# Side-chain swaps in a nanobody against the spore protein Tlp

The starting design was a 123-residue nanobody modelled against the largely helical small, acid-soluble spore protein Tlp of Bacillales. All structures and binding effects here were computed, not measured, and may be mistaken.

Target: MPNPDNRSDNAEKLQEMVQNTVDNFNEAKERAELSNEKDRAAIEAKNQRRLESIDSLKSEIKDES

Starting nanobody: QVQLQESGGGLVQPGGSLRLSCAASGDVLSIFNAGWYRQAPGHQRELVAVKTFNGNTDYTESVKGRFTISRDNARKMVYLQMNSLKPEDTAVYYCNAKLLVLRGGRLLLENYWGQGTQVTVSS

The two are predicted to dock like this:
């Protein structure tokens, strides 16, 4: 049966999404260093969007006072 | 250079309280999973408390109801509030956290350990 409270499963999914984005960011950075200026600019623009995606995921980090 | 540094340990009487702090310093974007471990002389390091990315907590049985872990990403801090302390809580306490860091233009999501802070609950 599905468990309606999947908080630990959610945490694993969110962390995996962050790790995948980190991996893609770093792979793209390596590719950009081997690319001409036009292709590098496109890769760096996509990497900027990856940083924005990680930043939007920070709202899912839950802190307590 | 990224590091975790614990503070707030000391000598306390049974029944007393301490609040441990763990500061993440360096080029740290965020604290994800965080935890506290402890090691008494002659024992293996054991998990005390963990706080997951999305706010779930878990505690070793011997500290449930007495210890509380918390995280503050705005200040890059992790805390352990320890109440009703007992002599068996005497140990070196270590902070562990998964940190998102930026190093040399690369993103890293890695675990870091602090150096430890001594907690002594005197008889």
């Amino acid at each position: 049966m599905p468990n309606p409270d999947n908080r630990s499963d959610n945490a694993e999914k969110l962390q995996e999404m962050v790790q995948n984005t980190v991996d893609n960011f770093n792979e793209a950075k390596e590719r950009a260093e081997l690319s001409n200026e036009k292709d590098r600019a496109a890769i760096e623009a996509k990497n900027q969007r990856r940083l924005e995606s990680i930043d939007s995921l920070k709202s899912e980090i839950k802190d307590e006072s | 250079q990224v590091q975790l540094q614990e503070s707030g340990g000391g000598l306390v009487q049974p029944g007393g309280s301490l609040r441990l702090s763990c500061a993440a310093s360096g080029d740290v974007l965020s604290i994800f999973n965080a935890g506290w471990y402890r090691q008494a002389p002659g024992h293996q390091r054991e998990l005390v408390a963990v706080k997951t990315f999305n706010g779930n907590t878990d505690y070793t049985e011997s500290v449930k109801g007495r210890f509380t872990i918390s995280r503050d990403n705005a200040r890059k801090m992790v805390y352990l509030q320890m109440n009703s302390l007992k002599p068996e809580d005497t140990a070196v306490y270590y902070c562990n956290a998964k940190l998102l860091v930026l190093r040399g233009g690369r993103l890293l999501l890695e675990n870091y350990w602090g150096q430890g802070t001594q907690v002594t609950v005197s008889s």

Numbering runs sequentially along each chain, not by an antibody scheme. The nanobody's CDR3 loop lay against the target's Q19, V22, F25, N26, E30 and L51. CDR1 reached the target's Q15, V18, K58 and I61, while CDR2 and nearby framework met its R7, A11, L14 and the tail from I61 to E64. Each variant carried several swaps and was compared with the parent, the best design up to that point.

1. With V28I, L29A and K98E, the modelled interaction got weaker, and the starting design remained the parent. Binder V28 had made no steady contact, K98 had grazed the target's Q15, and L29 had hydrogen-bonded to the target's K58 through its backbone. Alanine keeps that backbone, so these contacts do not explain why the variant had no reliable placement.

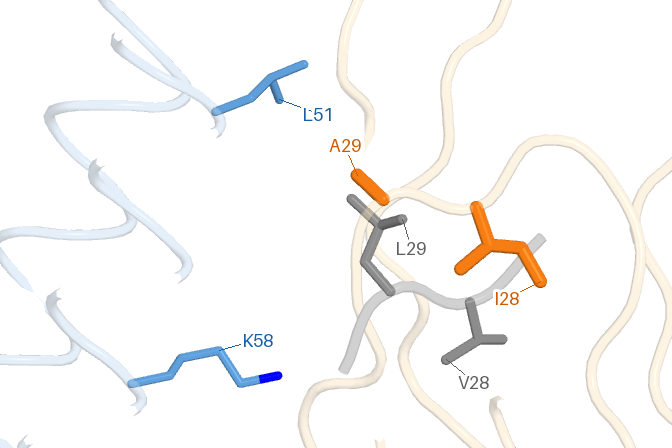
L29A and V28I near the target's L51 and K58, with old side chains gray, new ones orange and target residues blue. Throughout, dashed lines are the polar contacts of just the one model drawn; the discussion ignores those that don't recur across predictions.

2. F32Y, R106Y and L109K had a positive predicted effect, and all were carried forward. Binder R106 had formed a salt bridge with the target's E30. Tyrosine instead lay against the target's N26 and K29 and hydrogen-bonded to E33, plausibly because it combines a broad ring with a polar tip. Binder K109 hydrogen-bonded to the target's Q19, where leucine had only packed, while Y32 kept little of phenylalanine's nonpolar contact. Binder L100 and L102 also settled against the target's V22 and F25, respectively. No single swap can take the credit.

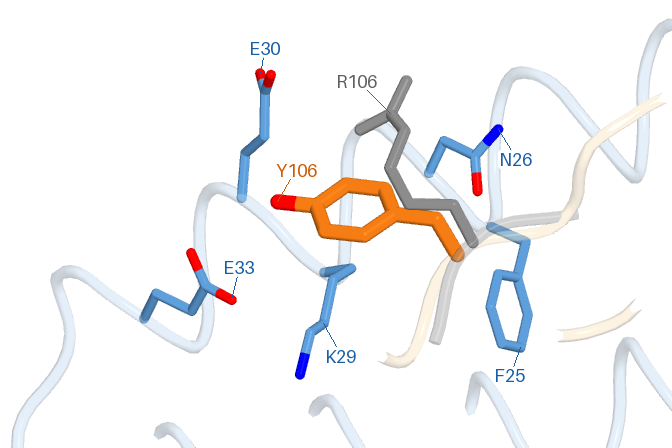
R106Y beside the target's F25, N26, K29, E30 and E33.

3. The G105E and Y106N variant was far less likely to bind, by the model, and was dropped. No dependable pose emerged. Asparagine probably could not match the reach of binder Y106, and glutamate added bulk and charge where G105 had skimmed the target's F25 and K29.

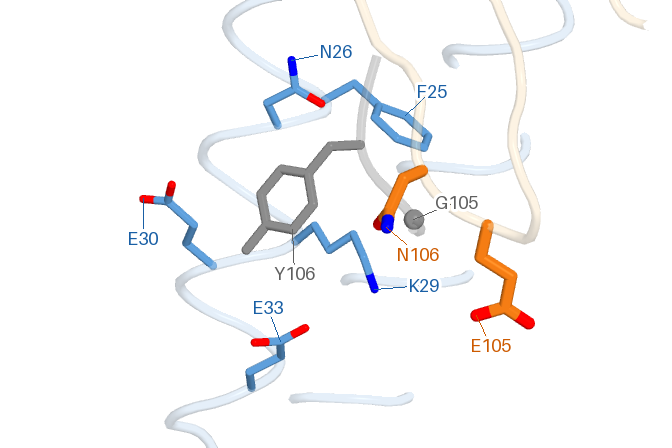
Y106N and G105E beside the target's F25, N26, K29, E30 and E33.

4. The modelled interface improved with S30N, I31L and G55L, making this variant the parent. Direct changes were small: binder position 30 still brushed the target's K58, position 31 still lacked a steady partner, and L55 newly grazed the target's D63. Elsewhere, binder L29 and L100 gained packing on the target's L51 and I54, respectively, although R71 lost its salt bridge to the target's D63. The benefit may have come from resettling the loops.

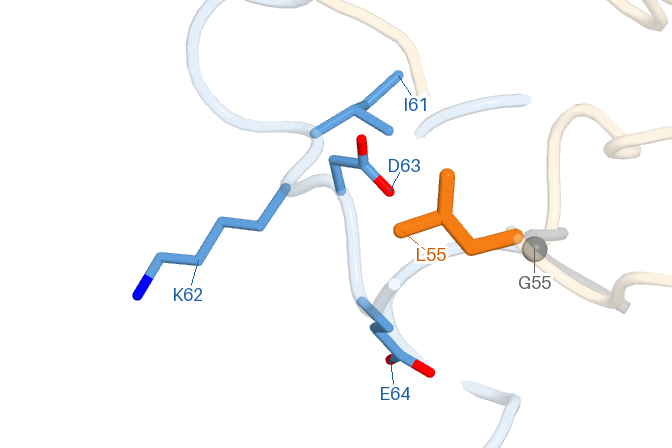
G55L near the target's I61, K62, D63 and E64.

5. L102A and N111S made the modelled interaction stronger, and both were kept. Alanine gave up the packing of binder L102 on the target's F25, and position 111 had no steady contact before or after. The gains lay in CDR1, where N30 and the backbone of L31 now hydrogen-bonded to the target's Q15, and N30 rested against its K58. CDR2 shifted too, with F53 leaving the target's I61. The effect therefore seemed indirect.

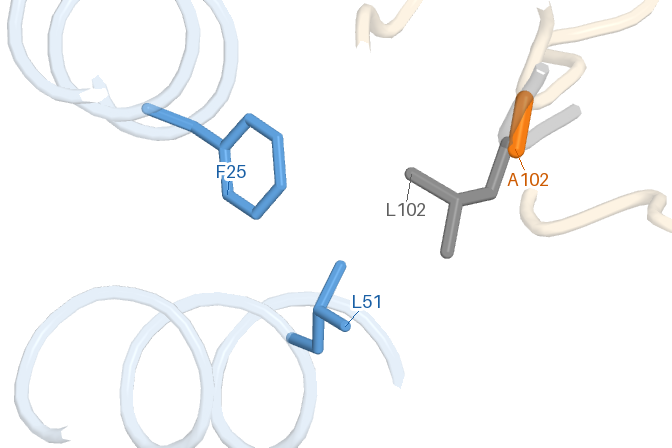
L102A near the target's F25 and L51.

6. For L100E with Y106S, the predicted effect was strongly negative, and the parent stood. The model could not place this variant reliably. Glutamate put a charge where binder L100 had covered the target's nonpolar V22, and serine was probably too short to replace tyrosine's bond to the target's E33.

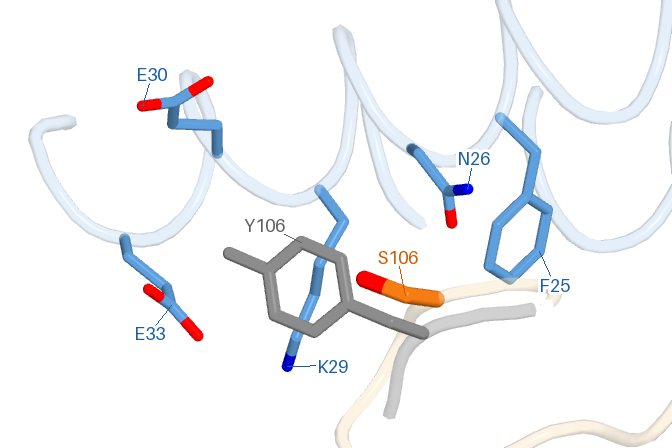
Y106S, laid onto the parent's pose, beside the target's F25, N26, K29, E30 and E33.

7. G104I and G105S caused the modelled interface to deteriorate sharply, leaving no trustworthy pose, and were discarded. Both binder glycines had only brushed the target, around K29. Glycine allows backbone angles that other residues resist, so the pair may have mattered for shaping CDR3.

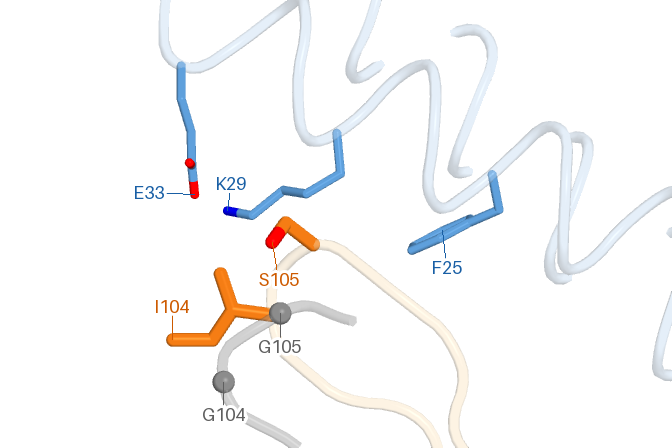
G105S and G104I, laid onto the parent's pose, near the target's F25, K29 and E33.

8. L29F with L100F was much less likely to bind, by the model, and the parent was retained. Binder L29 had lightly touched the target's L51, I54 and K58, and L100 had rested on its V22. Both swaps preserved nonpolar character, so the loss of a clear pose may reflect rings too bulky or rigid for one or both sites.

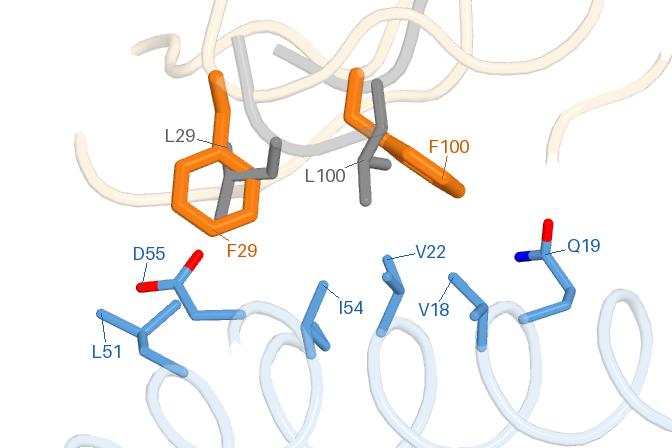
L100F and L29F among the target's V18, Q19, V22, L51, I54 and D55.

9. Pairing L55V with L100E made the modelled interaction much weaker, with no settled placement, and neither was kept. By now binder L55 nestled against the target's R7, A11 and I61, which the shorter valine might not span. Glutamate again faced the target's V22, a likely cost shared with variant 6.

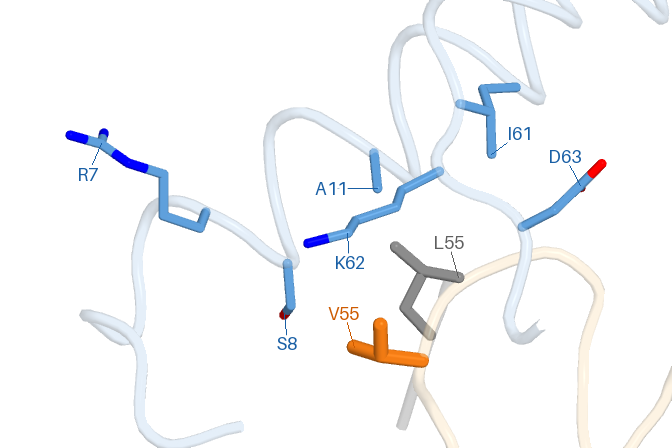
L55V near the target's R7, S8, A11, I61, K62 and D63.

10. K51H, F53K and G105Q had a large negative predicted effect and were set aside. Binder K51 had formed a salt bridge with the target's D63, which a shorter, mostly neutral histidine would struggle to keep. Lysine removed the ring of binder F53 from the target's E12 and Q15, and glutamine replaced a CDR3 glycine. Any of these could have left the pose unresolved.

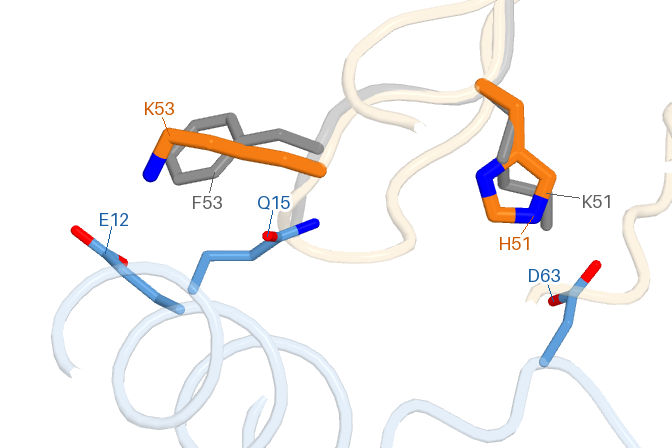
F53K and K51H, laid onto the parent's pose, near the target's E12, Q15 and D63.

11. With N54F and L55V, the modelled interface deteriorated greatly, so the parent stayed. Binder N54 had hydrogen-bonded to the target's S8 and lain against its E12. Phenylalanine has no side-chain group for such a bond, though the shortening at position 55 could also explain the uncertain placement.

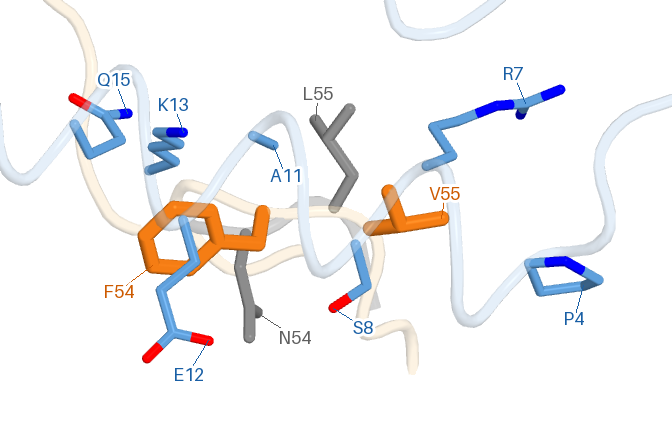
N54F and L55V, laid onto the parent's pose, near the target's P4, R7, S8, A11, E12, K13 and Q15.

12. N30S and G105A left the design far less likely to bind, by the model, and were not adopted. No convincing pose remained. Serine might fall short of the target's Q15, to which binder N30 had bonded. Yet earlier parents had tolerated serine there, raising the possibility that even a methyl group at binder position 105 was disruptive.

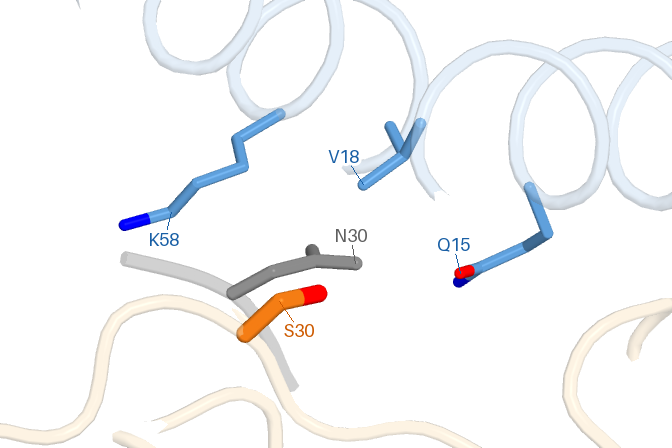
N30S near the target's Q15, V18 and K58.

13. The predicted effect of F53G, N56G and Y106W was heavily negative, and the parent was unchanged. The glycines stripped binder CDR2 of its ring against the target's E12 and Q15 and a light touch on S8. Tryptophan remained aromatic but lacked tyrosine's hydroxyl for the target's E33. Without a reliable pose, these costs could not be separated.

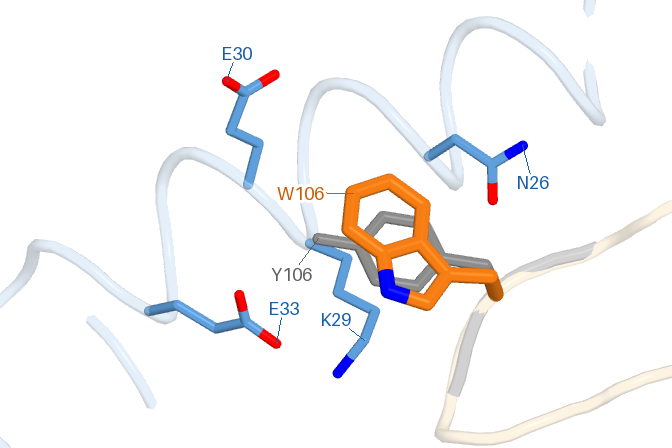
Y106W beside the target's N26, K29, E30 and E33.

14. Under K51R, L55R and G105Y, the modelled interaction became far weaker, and the variant, which had no clear placement, was dropped. Arginine preserved the charge that binder K51 had offered the target's D63. At position 55, however, it brought positive charge near the target's R7, possibly causing repulsion, while tyrosine may have crowded the CDR3 turn.

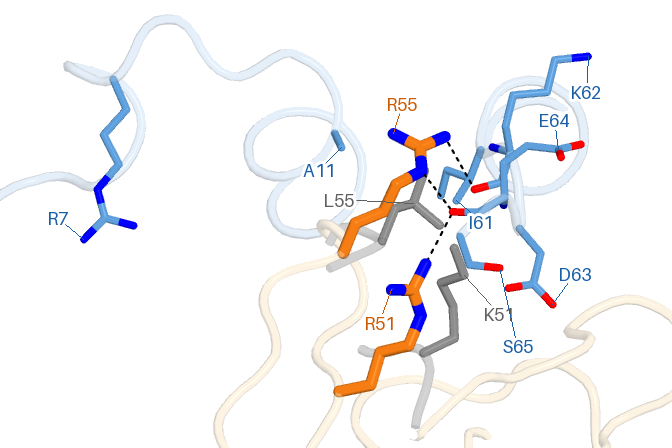
L55R and K51R near the target's R7, A11, I61, K62, D63, E64 and S65.

15. Y32V, F53N and L100Q made the modelled interface deteriorate severely and were rejected. Binder Y32 and F53 had both lain against the target's Q15, and L100 against its V22. Smaller or more polar replacements probably covered these surfaces poorly, and no credible pose was found.

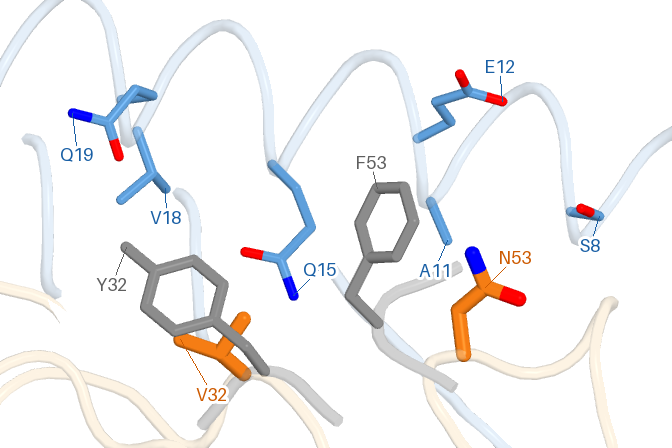
F53N and Y32V, laid onto the parent's pose, near the target's S8, A11, E12, Q15, V18 and Q19.

16. L31R, L55G and L107M had a strongly negative predicted effect, with no dependable pose, and the parent held. Binder L31 had bonded to the target's Q15 through its backbone, which arginine retains. Restoring glycine removed the packing acquired by binder L55, and flexible methionine may have fitted the target's V22, F25 and L51 less snugly than L107.

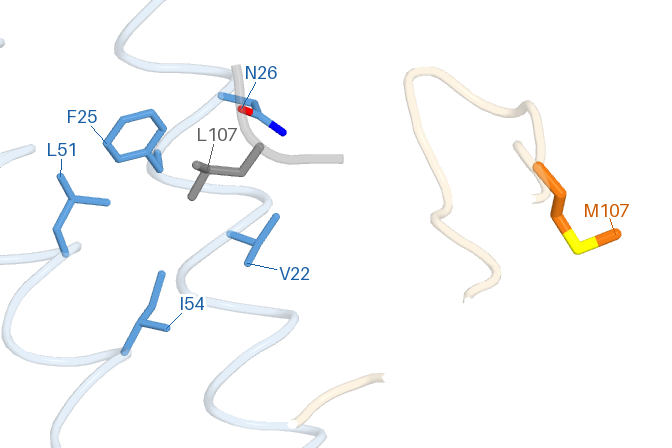
L107M, laid onto the parent's pose, near the target's V22, F25, N26, L51 and I54.

Variant 5 was the best overall, carrying S30N, I31L, F32Y, G55L, L102A, R106Y, L109K and N111S. Its interface was modelled with confidence, and it was far more likely to bind than the starting design, by the model.

Final nanobody: QVQLQESGGGLVQPGGSLRLSCAASGDVLNLYNAGWYRQAPGHQRELVAVKTFNLNTDYTESVKGRFTISRDNARKMVYLQMNSLKPEDTAVYYCNAKLLVARGGYLLKESYWGQGTQVTVSS

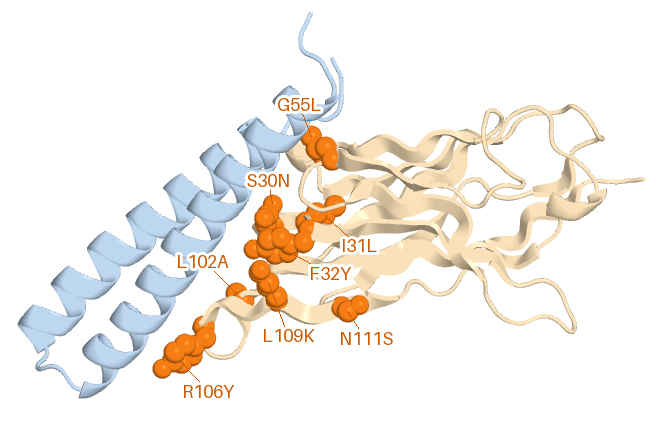
The final complex, with the target pale blue, the binder pale orange and side chains differing from the start as orange spheres.

The predictions favored binder leucines at 100 and 107 over the target's nonpolar patch of V22, F25 and L51, and at 55 against its R7, A11 and I61. They favored aromatic binder residues at 32 and 53 beside the target's Q15, and tyrosine at 106 along its N26, K29 and E33. Among polar contacts, binder N30, N54 and K109 supplied hydrogen bonds to the target's Q15, S8 and Q19, respectively, and binder K51 paired with the target's D63. Binder framework residues R71, N73 and A74 held the target between K58 and D63.

Since swaps always came in groups, the cautions apply to patterns more than to single residues. The predictions disfavored variants that replaced the binder's G104 or G105, put polar or bulkier groups at 100, removed the ring at 53, or exchanged L55 or Y106 once these were in place.